# Reading an antibody interface on an AsnC/Lrp ligand-binding domain

The surface this binder covers is mostly helical, with a patch of nonpolar side chains bordered by histidines and acidic residues. It belongs to a Bacillales protein containing the ligand-binding domain of the AsnC/Lrp transcription regulators. The binder is an antibody Fv. Every structure and binding outcome here comes from prediction rather than experiment.

Target sequence: MEDKKIISEYCTVFNLRDLNRGTTTFILIKTEHCQALVDFCEEAEEVTDLFRISGEFNYLIKVQTASVEELAEFQDSLVHIGPSKSHICLKNILENRVLL

Starting antibody: VH: QVQLVESGGGVVRPGRSLRLSCAASGFSIRNKKMNWVRQAPGKGLEWVAYIRKKGNEIYYRDSVKGRFTISRDDSKNTLYLQMNSLRTEDTAVYYCARNYFHIVVEPIFPATKLVWGLGTTVTVSS VL: DIVMTQSPLSLSVTPGEPASISCRSSQSLLNKRGNNLLDWYLQKPGHSPQLLIYLASFRDSGVPDRFSGSGSGTEYTLKISRVEAEDVGVYYCMQHLQAQLTFGQGTKLEIK

The predicted pose of the binder on its target:
Amino acid sequence: MEDKKIISEYCTVFNLRDLNRGTTTFILIKTEHCQALVDFCEEAEEVTDLFRISGEFNYLIKVQTASVEELAEFQDSLVHIGPSKSHICLKNILENRVLL
Amino acid sequence: QVQLVESGGGVVRPGRSLRLSCAASGFSIRNKKMNWVRQAPGKGLEWVAYIRKKGNEIYYRDSVKGRFTISRDDSKNTLYLQMNSLRTEDTAVYYCARNYFHIVVEPIFPATKLVWGLGTTVTVSS
Amino acid sequence: DIVMTQSPLSLSVTPGEPASISCRSSQSLLNKRGNNLLDWYLQKPGHSPQLLIYLASFRDSGVPDRFSGSGSGTEYTLKISRVEAEDVGVYYCMQHLQAQLTFGQGTKLEIK
């Protein structure tokens, strides 16, 4: 059985995890400058994901940096956008699960 | 306290080589947009080279292609410029500079600012 | 390459008088978001360049309001409403639309 249509998007996630030596951080942001945040995150290469969310904060940013110093510099680069809370990912337990 | 400090300048004869270093502190240079910019005595600013990713996004001004090599060592947080076959017209102060992309105020929006090092002097003379 | 042309290349100004520097690019510096990727730098004697104006018209933090920038597309102007002694140095326009940065030739400002 060759099911290449289902598997054609089988990615190299395994290799990226083996090579990942950096820090993943989730940043919650509360801002009224929505387009500025979106435009920033679209260009900033540290950002892997940006979500509009509900609750006290209206955005969640997933950021990949090589060190704590790099994370701090990233936070400084958008400090004027609004209040934020940052949560360093300590362990990746389940990610990119495909639900069919 | 973001800083860029260049070193490795000096006086050399034409045809010789020098290696410039730019030590970064307060940020990681990994995958950052980094530049070398030079200024000949009494002249204006002249871009020399650019690197963003190791080996795959590198640009040079035409007059230095094949003679100069930009590189970085992420473990030492240091940018390099290897300068071979130096000519008298390469005499200049050499600056490293980083493209810093950030949110500015008034109005709030994303912008780029160059962050400059202190410069190091290269003199190529007979 | 985007060629940047400054005029004049030298200014001698009486303190308190205005100064104006123009910069022309060989192609539009507008990006797809409508921003002009043109900055103005001042290099004071013995120092590295300092940012004055970014994106054609916005003053960097701590830059006095006597400095102003204007223009769009291919033509840009830096104005100093009242020149002071601390304004001495060489002024550069710079484009960063491309990874290859290009600068104007510089305008040397001196006090009479």

Antibody residues are marked heavy or light, and all others belong to the target. Numbering runs sequentially along each chain, without an antibody numbering scheme. Each variant is built on the best design so far and compared with it.

## Heavy CDR2 and the CDR3 loop

What happens when heavy Lys53Ser is paired with heavy Val105Glu? Predicted binding is improved, and both mutations are kept. The lysine only grazes Glu45, whereas the shorter serine rests against it and forms a hydrogen bond. Heavy residue 105 lies against His80 before and after. A well-placed hydroxyl may suit Glu45 better than a loosely held charge, though either mutation could be responsible.

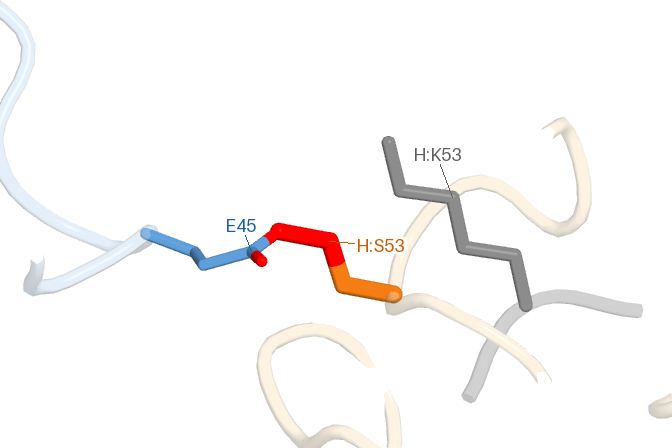
Heavy Lys53Ser beside target Glu45, with the old side chain in gray, the new one in orange and the target in blue. The close-ups each come from a single predicted structure, whose polar contacts are dashed; only those that persist from model to model count as bonds in the text.

How does the design respond to heavy Phe101Asp with heavy Ile108Leu? The predicted loss is large, and the pair is dropped. The phenylalanine sits against Phe40, Glu43 and Ala44, and the isoleucine against His33 and His80. The variant cannot be placed reliably on the target, so its contacts are unknown. Trading an aromatic ring for a negative charge beside nonpolar and acidic residues is a plausible cause.

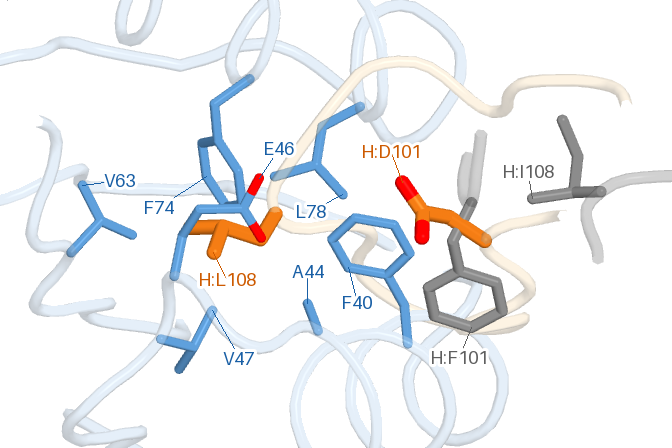
Heavy Phe101Asp and Ile108Leu laid onto the earlier design's pose, with target residues including Phe40, Ala44 and Leu78.

What does heavy Val104Ser do on its own? Its predicted effect is positive, so it joins the best design so far. Both side chains merely brush His80, which leaves the gain unexplained locally. Elsewhere, heavy Ile103 gains contact with His80 and heavy Ser28 gains a backbone hydrogen bond to Glu73, while heavy Arg98 loses its salt bridge to Glu73 and heavy Ser53 its packing against Glu45. The serine may let the loop settle differently.

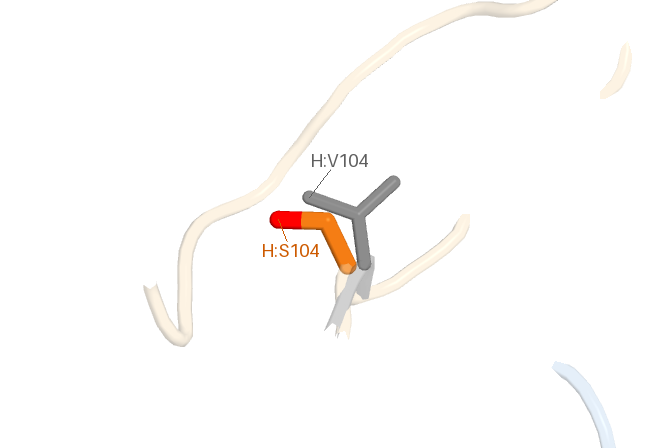
Heavy Val104Ser, with no target residue close enough to be drawn.

## Around heavy position 108 and light CDR1

Where does heavy Ile108Leu lead when combined with light Arg33Phe? Predicted binding is reduced, and neither mutation is kept. Leucine retains the isoleucine's contacts with His33 and His80 but misses Ile81, and heavy Ile103 leaves His80. The light-chain phenylalanine still touches Asp39 but cannot make the arginine's salt bridges to Asp39 and Glu42. This acidic edge probably prefers a positive partner.

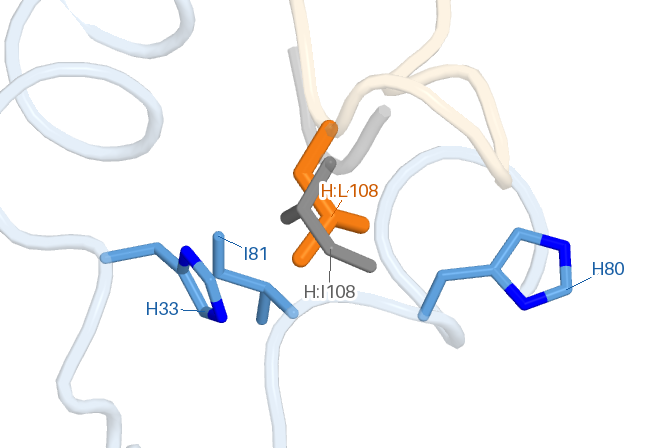
Heavy Ile108Leu with target His33, His80 and Ile81.

And if the same positions receive heavy Ile108Met and light Arg33Tyr? The predicted effect is strongly negative, so the design stays as it is. Methionine preserves contact with His33, His80 and Ile81, while tyrosine lies against Asp39 without the salt bridges. The antibody also shifts on the target, and heavy Ile103 again loses His80. The missing charge is a suspect in both variants, although neither isolates it.

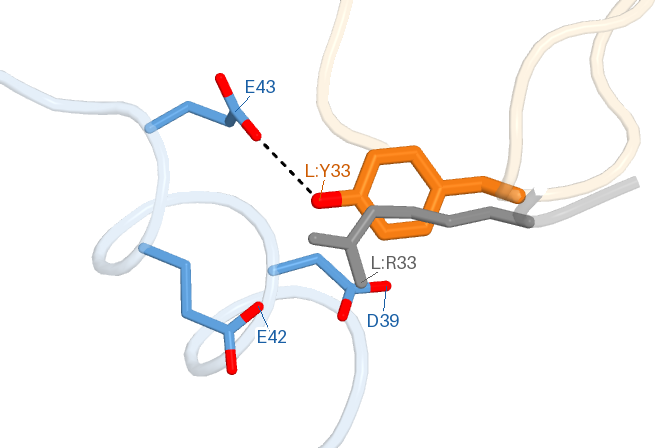
Light Arg33Tyr with target Asp39, Glu42 and Glu43.

What follows from heavy His102Phe together with heavy Ile108Tyr? Predicted binding is sharply reduced, and both are set aside. Phenylalanine meets Ser77 as the histidine does, while tyrosine keeps His33 and His80 but loses Ile81. Contacts also rearrange farther away: among other changes, heavy Ser28 loses its bond to Glu73, and heavy Lys32 and heavy Arg98 gain salt bridges to Glu46 and Glu73, respectively. The larger rings may disturb the fit more than new charge pairs can offset.

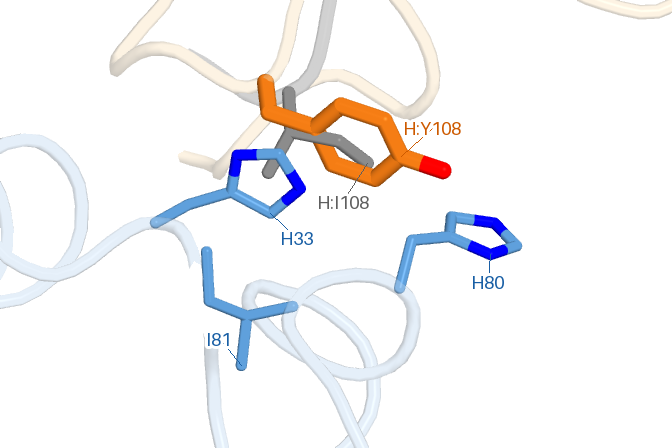
Heavy Ile108Tyr with target His33, His80 and Ile81.

## The nonpolar patch around Phe40

How do heavy Ile103Gln and heavy Glu105Met fare? They bring a large predicted loss and are discarded. The isoleucine nestles among Phe40, Leu78, His80 and Ile81, with its backbone hydrogen-bonded to that of Ser77, and the glutamate rests on His80. No dependable arrangement emerges for the variant. A polar amide probably fits poorly in such greasy surroundings, though the methionine may contribute.

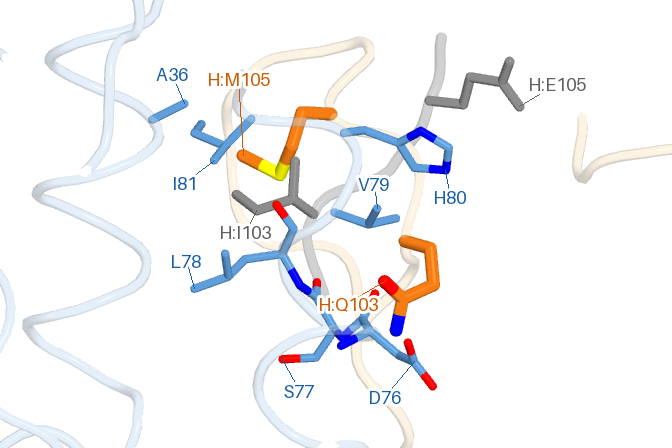
Heavy Ile103Gln and Glu105Met laid onto the earlier design's pose, near target Ser77, Leu78, His80 and Ile81.

What about heavy Ile103Tyr alongside heavy Ser28Asn? Predicted binding is greatly reduced, and neither is carried forward. The modelled complex is again too uncertain to show new contacts. Tyrosine may be too bulky for the isoleucine's niche, and asparagine may upset the serine's hydrogen bonds to Glu70 and Glu73.

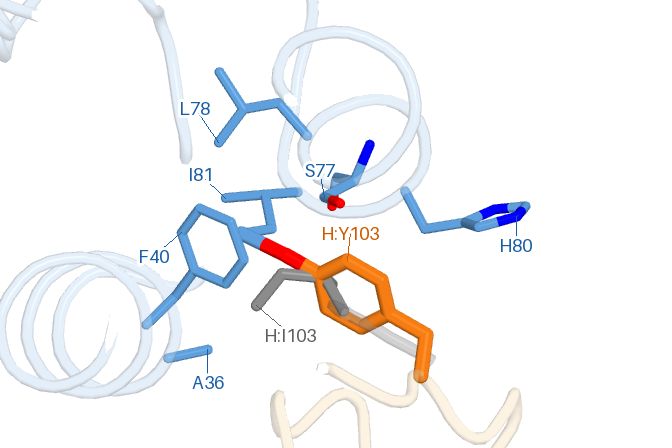
Heavy Ile103Tyr among target Phe40, Leu78, His80 and Ile81.

What comes of heavy Ile103Val with heavy Gly26Arg? Predicted binding is essentially unchanged, so the best design so far stands. Valine keeps Phe40, Leu78 and the backbone bond to Ser77, while giving up His80 and Ile81. Heavy residue 26 has no lasting target contact in either form. Nearby, heavy Ser28 and heavy Arg30 lose contacts as heavy Arg98 regains Glu73. Set beside glutamine and tyrosine, valine suggests that compact, nonpolar character matters at heavy position 103.

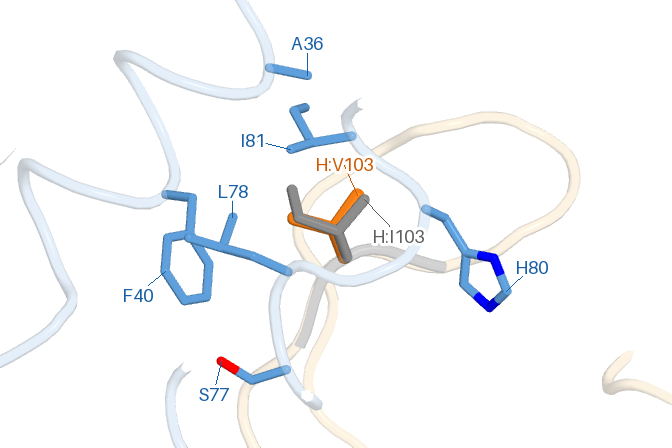
Heavy Ile103Val with target Phe40, Ser77, Leu78, His80 and Ile81.

What is the effect of heavy Phe101Ala plus heavy Pro110Leu? The predicted loss is severe, and the original residues stay. The phenylalanine covers Phe40, Glu43 and Ala44, and the proline meets Ala36, Asp39 and Phe40. The variant has no trustworthy placement, but alanine removes most of a large packing surface, and leucine releases proline's restraint on the backbone. Either could undermine the loop's hold around Phe40.

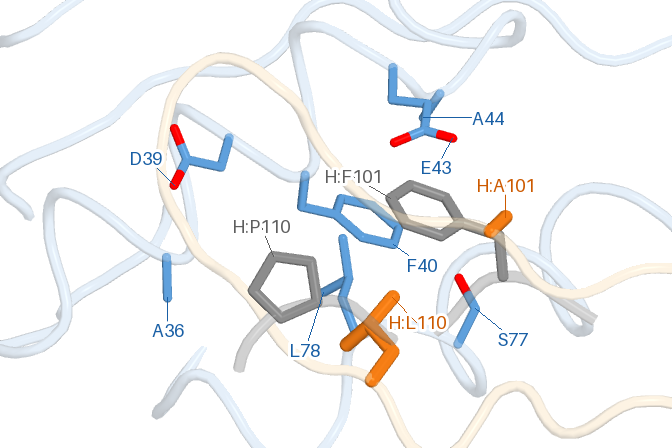
Heavy Pro110Leu and Phe101Ala laid onto the earlier design's pose, near target Ala36, Asp39, Phe40, Glu43 and Ala44.

## Heavy CDR1 and the flanks of CDR3

Which way do heavy Ser28Thr and heavy Phe109Lys move the design? They give a predicted gain, and both are adopted. Threonine keeps the serine's packing against Glu70 and backbone bond to Glu73. It loses the hydrogen bond to Glu70 but adds packing and a hydrogen bond at Glu73, while heavy Ser53 loses its bond to Glu45. Heavy residue 109 only skims Ala36, whether phenylalanine or lysine. This pair alone cannot show which mutation matters.

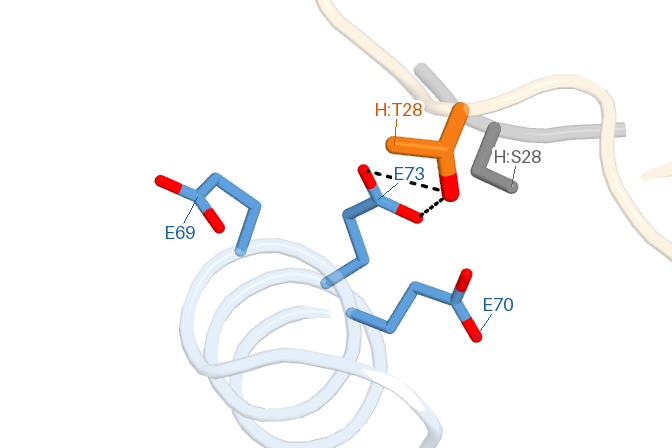
Heavy Ser28Thr with target Glu69, Glu70 and Glu73.

How does heavy Thr28Asn with heavy Pro110Met compare? The predicted effect is strongly negative, and the pair is left behind. Asparagine touches Glu70 but loses all the threonine's links to Glu73. Methionine keeps Asp39 and Phe40 but not Ala36, and heavy Ile108 parts from His80. New contacts around Glu45 and Glu46 apparently do not compensate. Both replacements of this proline now accompany large predicted losses, though always with another mutation.

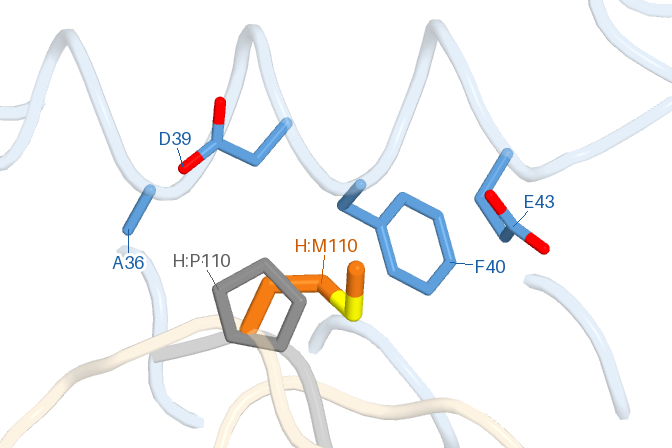
Heavy Pro110Met with target Ala36, Asp39, Phe40 and Glu43.

What if heavy Thr28Ser alone restores the serine? Predicted binding stays about level, and threonine is retained. Serine holds only the backbone bond to Glu73, so the threonine's extra contacts seem to add little. This points to heavy Phe109Lys as the likelier source of the earlier predicted gain. Its contacts do not explain why, although a positive charge may suit so acidic a surface.

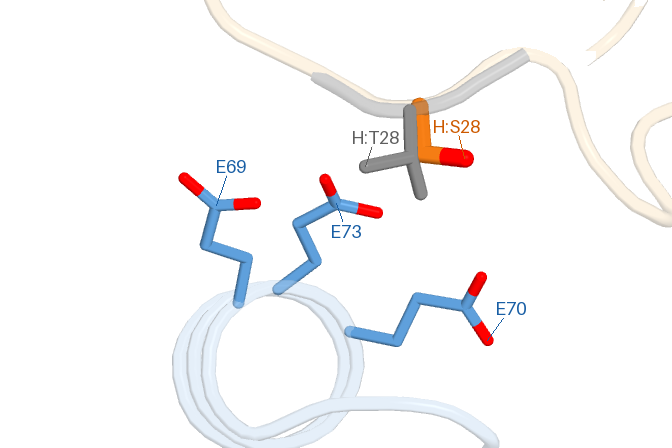
Heavy Thr28Ser with target Glu69, Glu70 and Glu73.

How does the loop take heavy Glu105Pro? The predicted effect is neutral, and glutamate stays. Proline rests against His80 just as glutamate does, suggesting that this contact does not need a negative charge.

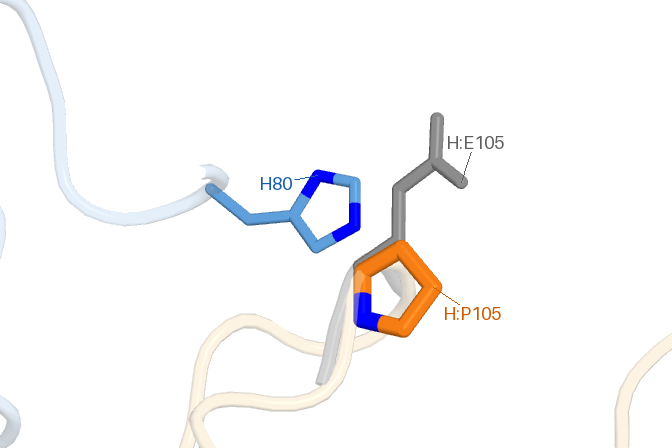
Heavy Glu105Pro beside target His80.

What results from heavy Arg30Lys with heavy Ile108Val? Predicted binding is about unchanged, and neither is adopted. Lysine gives up the arginine's contact with Ala66 and salt bridge to Glu70, and only brushes Asn20 and Glu70. Valine keeps His33 and exchanges His80 for Ile81. That salt bridge appears dispensable, and valine may fit because it branches near the backbone, as isoleucine does.

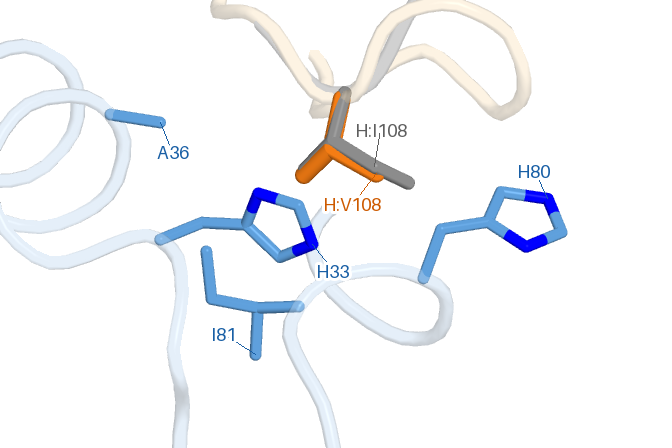
Heavy Ile108Val with target His33, Ala36, His80 and Ile81.

## The whole interface

The best design overall carries heavy Ser28Thr, Lys53Ser, Val104Ser, Val105Glu and Phe109Lys. Its predicted binding is greatly improved over the start, and its interface is modelled with confidence.

Final antibody: VH: QVQLVESGGGVVRPGRSLRLSCAASGFTIRNKKMNWVRQAPGKGLEWVAYIRSKGNEIYYRDSVKGRFTISRDDSKNTLYLQMNSLRTEDTAVYYCARNYFHISEEPIKPATKLVWGLGTTVTVSS VL: DIVMTQSPLSLSVTPGEPASISCRSSQSLLNKRGNNLLDWYLQKPGHSPQLLIYLASFRDSGVPDRFSGSGSGTEYTLKISRVEAEDVGVYYCMQHLQAQLTFGQGTKLEIK

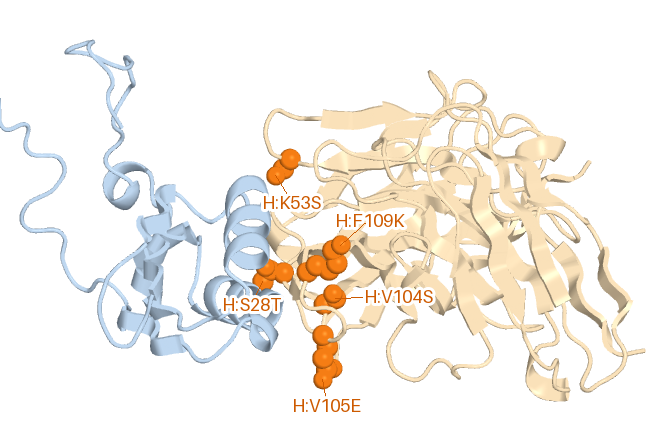
The final complex, with the target in pale blue, the binder in pale orange and side chains that differ from the start as orange spheres.

The predictions favor a nonpolar heavy CDR3 core around Phe40: an aromatic ring at heavy 101, proline at heavy 110, and isoleucine or valine at heavy 103, whose backbone bonds to Ser77. Isoleucine or valine also suits heavy 108, beside His33.

Around the acidic rim, they favor arginine at light 33, facing Asp39, Glu42 and Glu43, and serine or threonine at heavy 28, near Glu73. Heavy Lys32 and heavy Arg52 add salt bridges to Glu73 and Glu45, though neither position is varied. Serine at heavy 104 and probably lysine at heavy 109 help despite scant contact, while heavy 105 is tolerant.

The changes to avoid are polar or much smaller replacements in the core, bulky rings at heavy 103 or 108, asparagine at heavy 28, and removal of heavy Pro110 or light Arg33. Each warning rests on paired mutations, so the predictions argue more firmly against those combinations than against any single residue.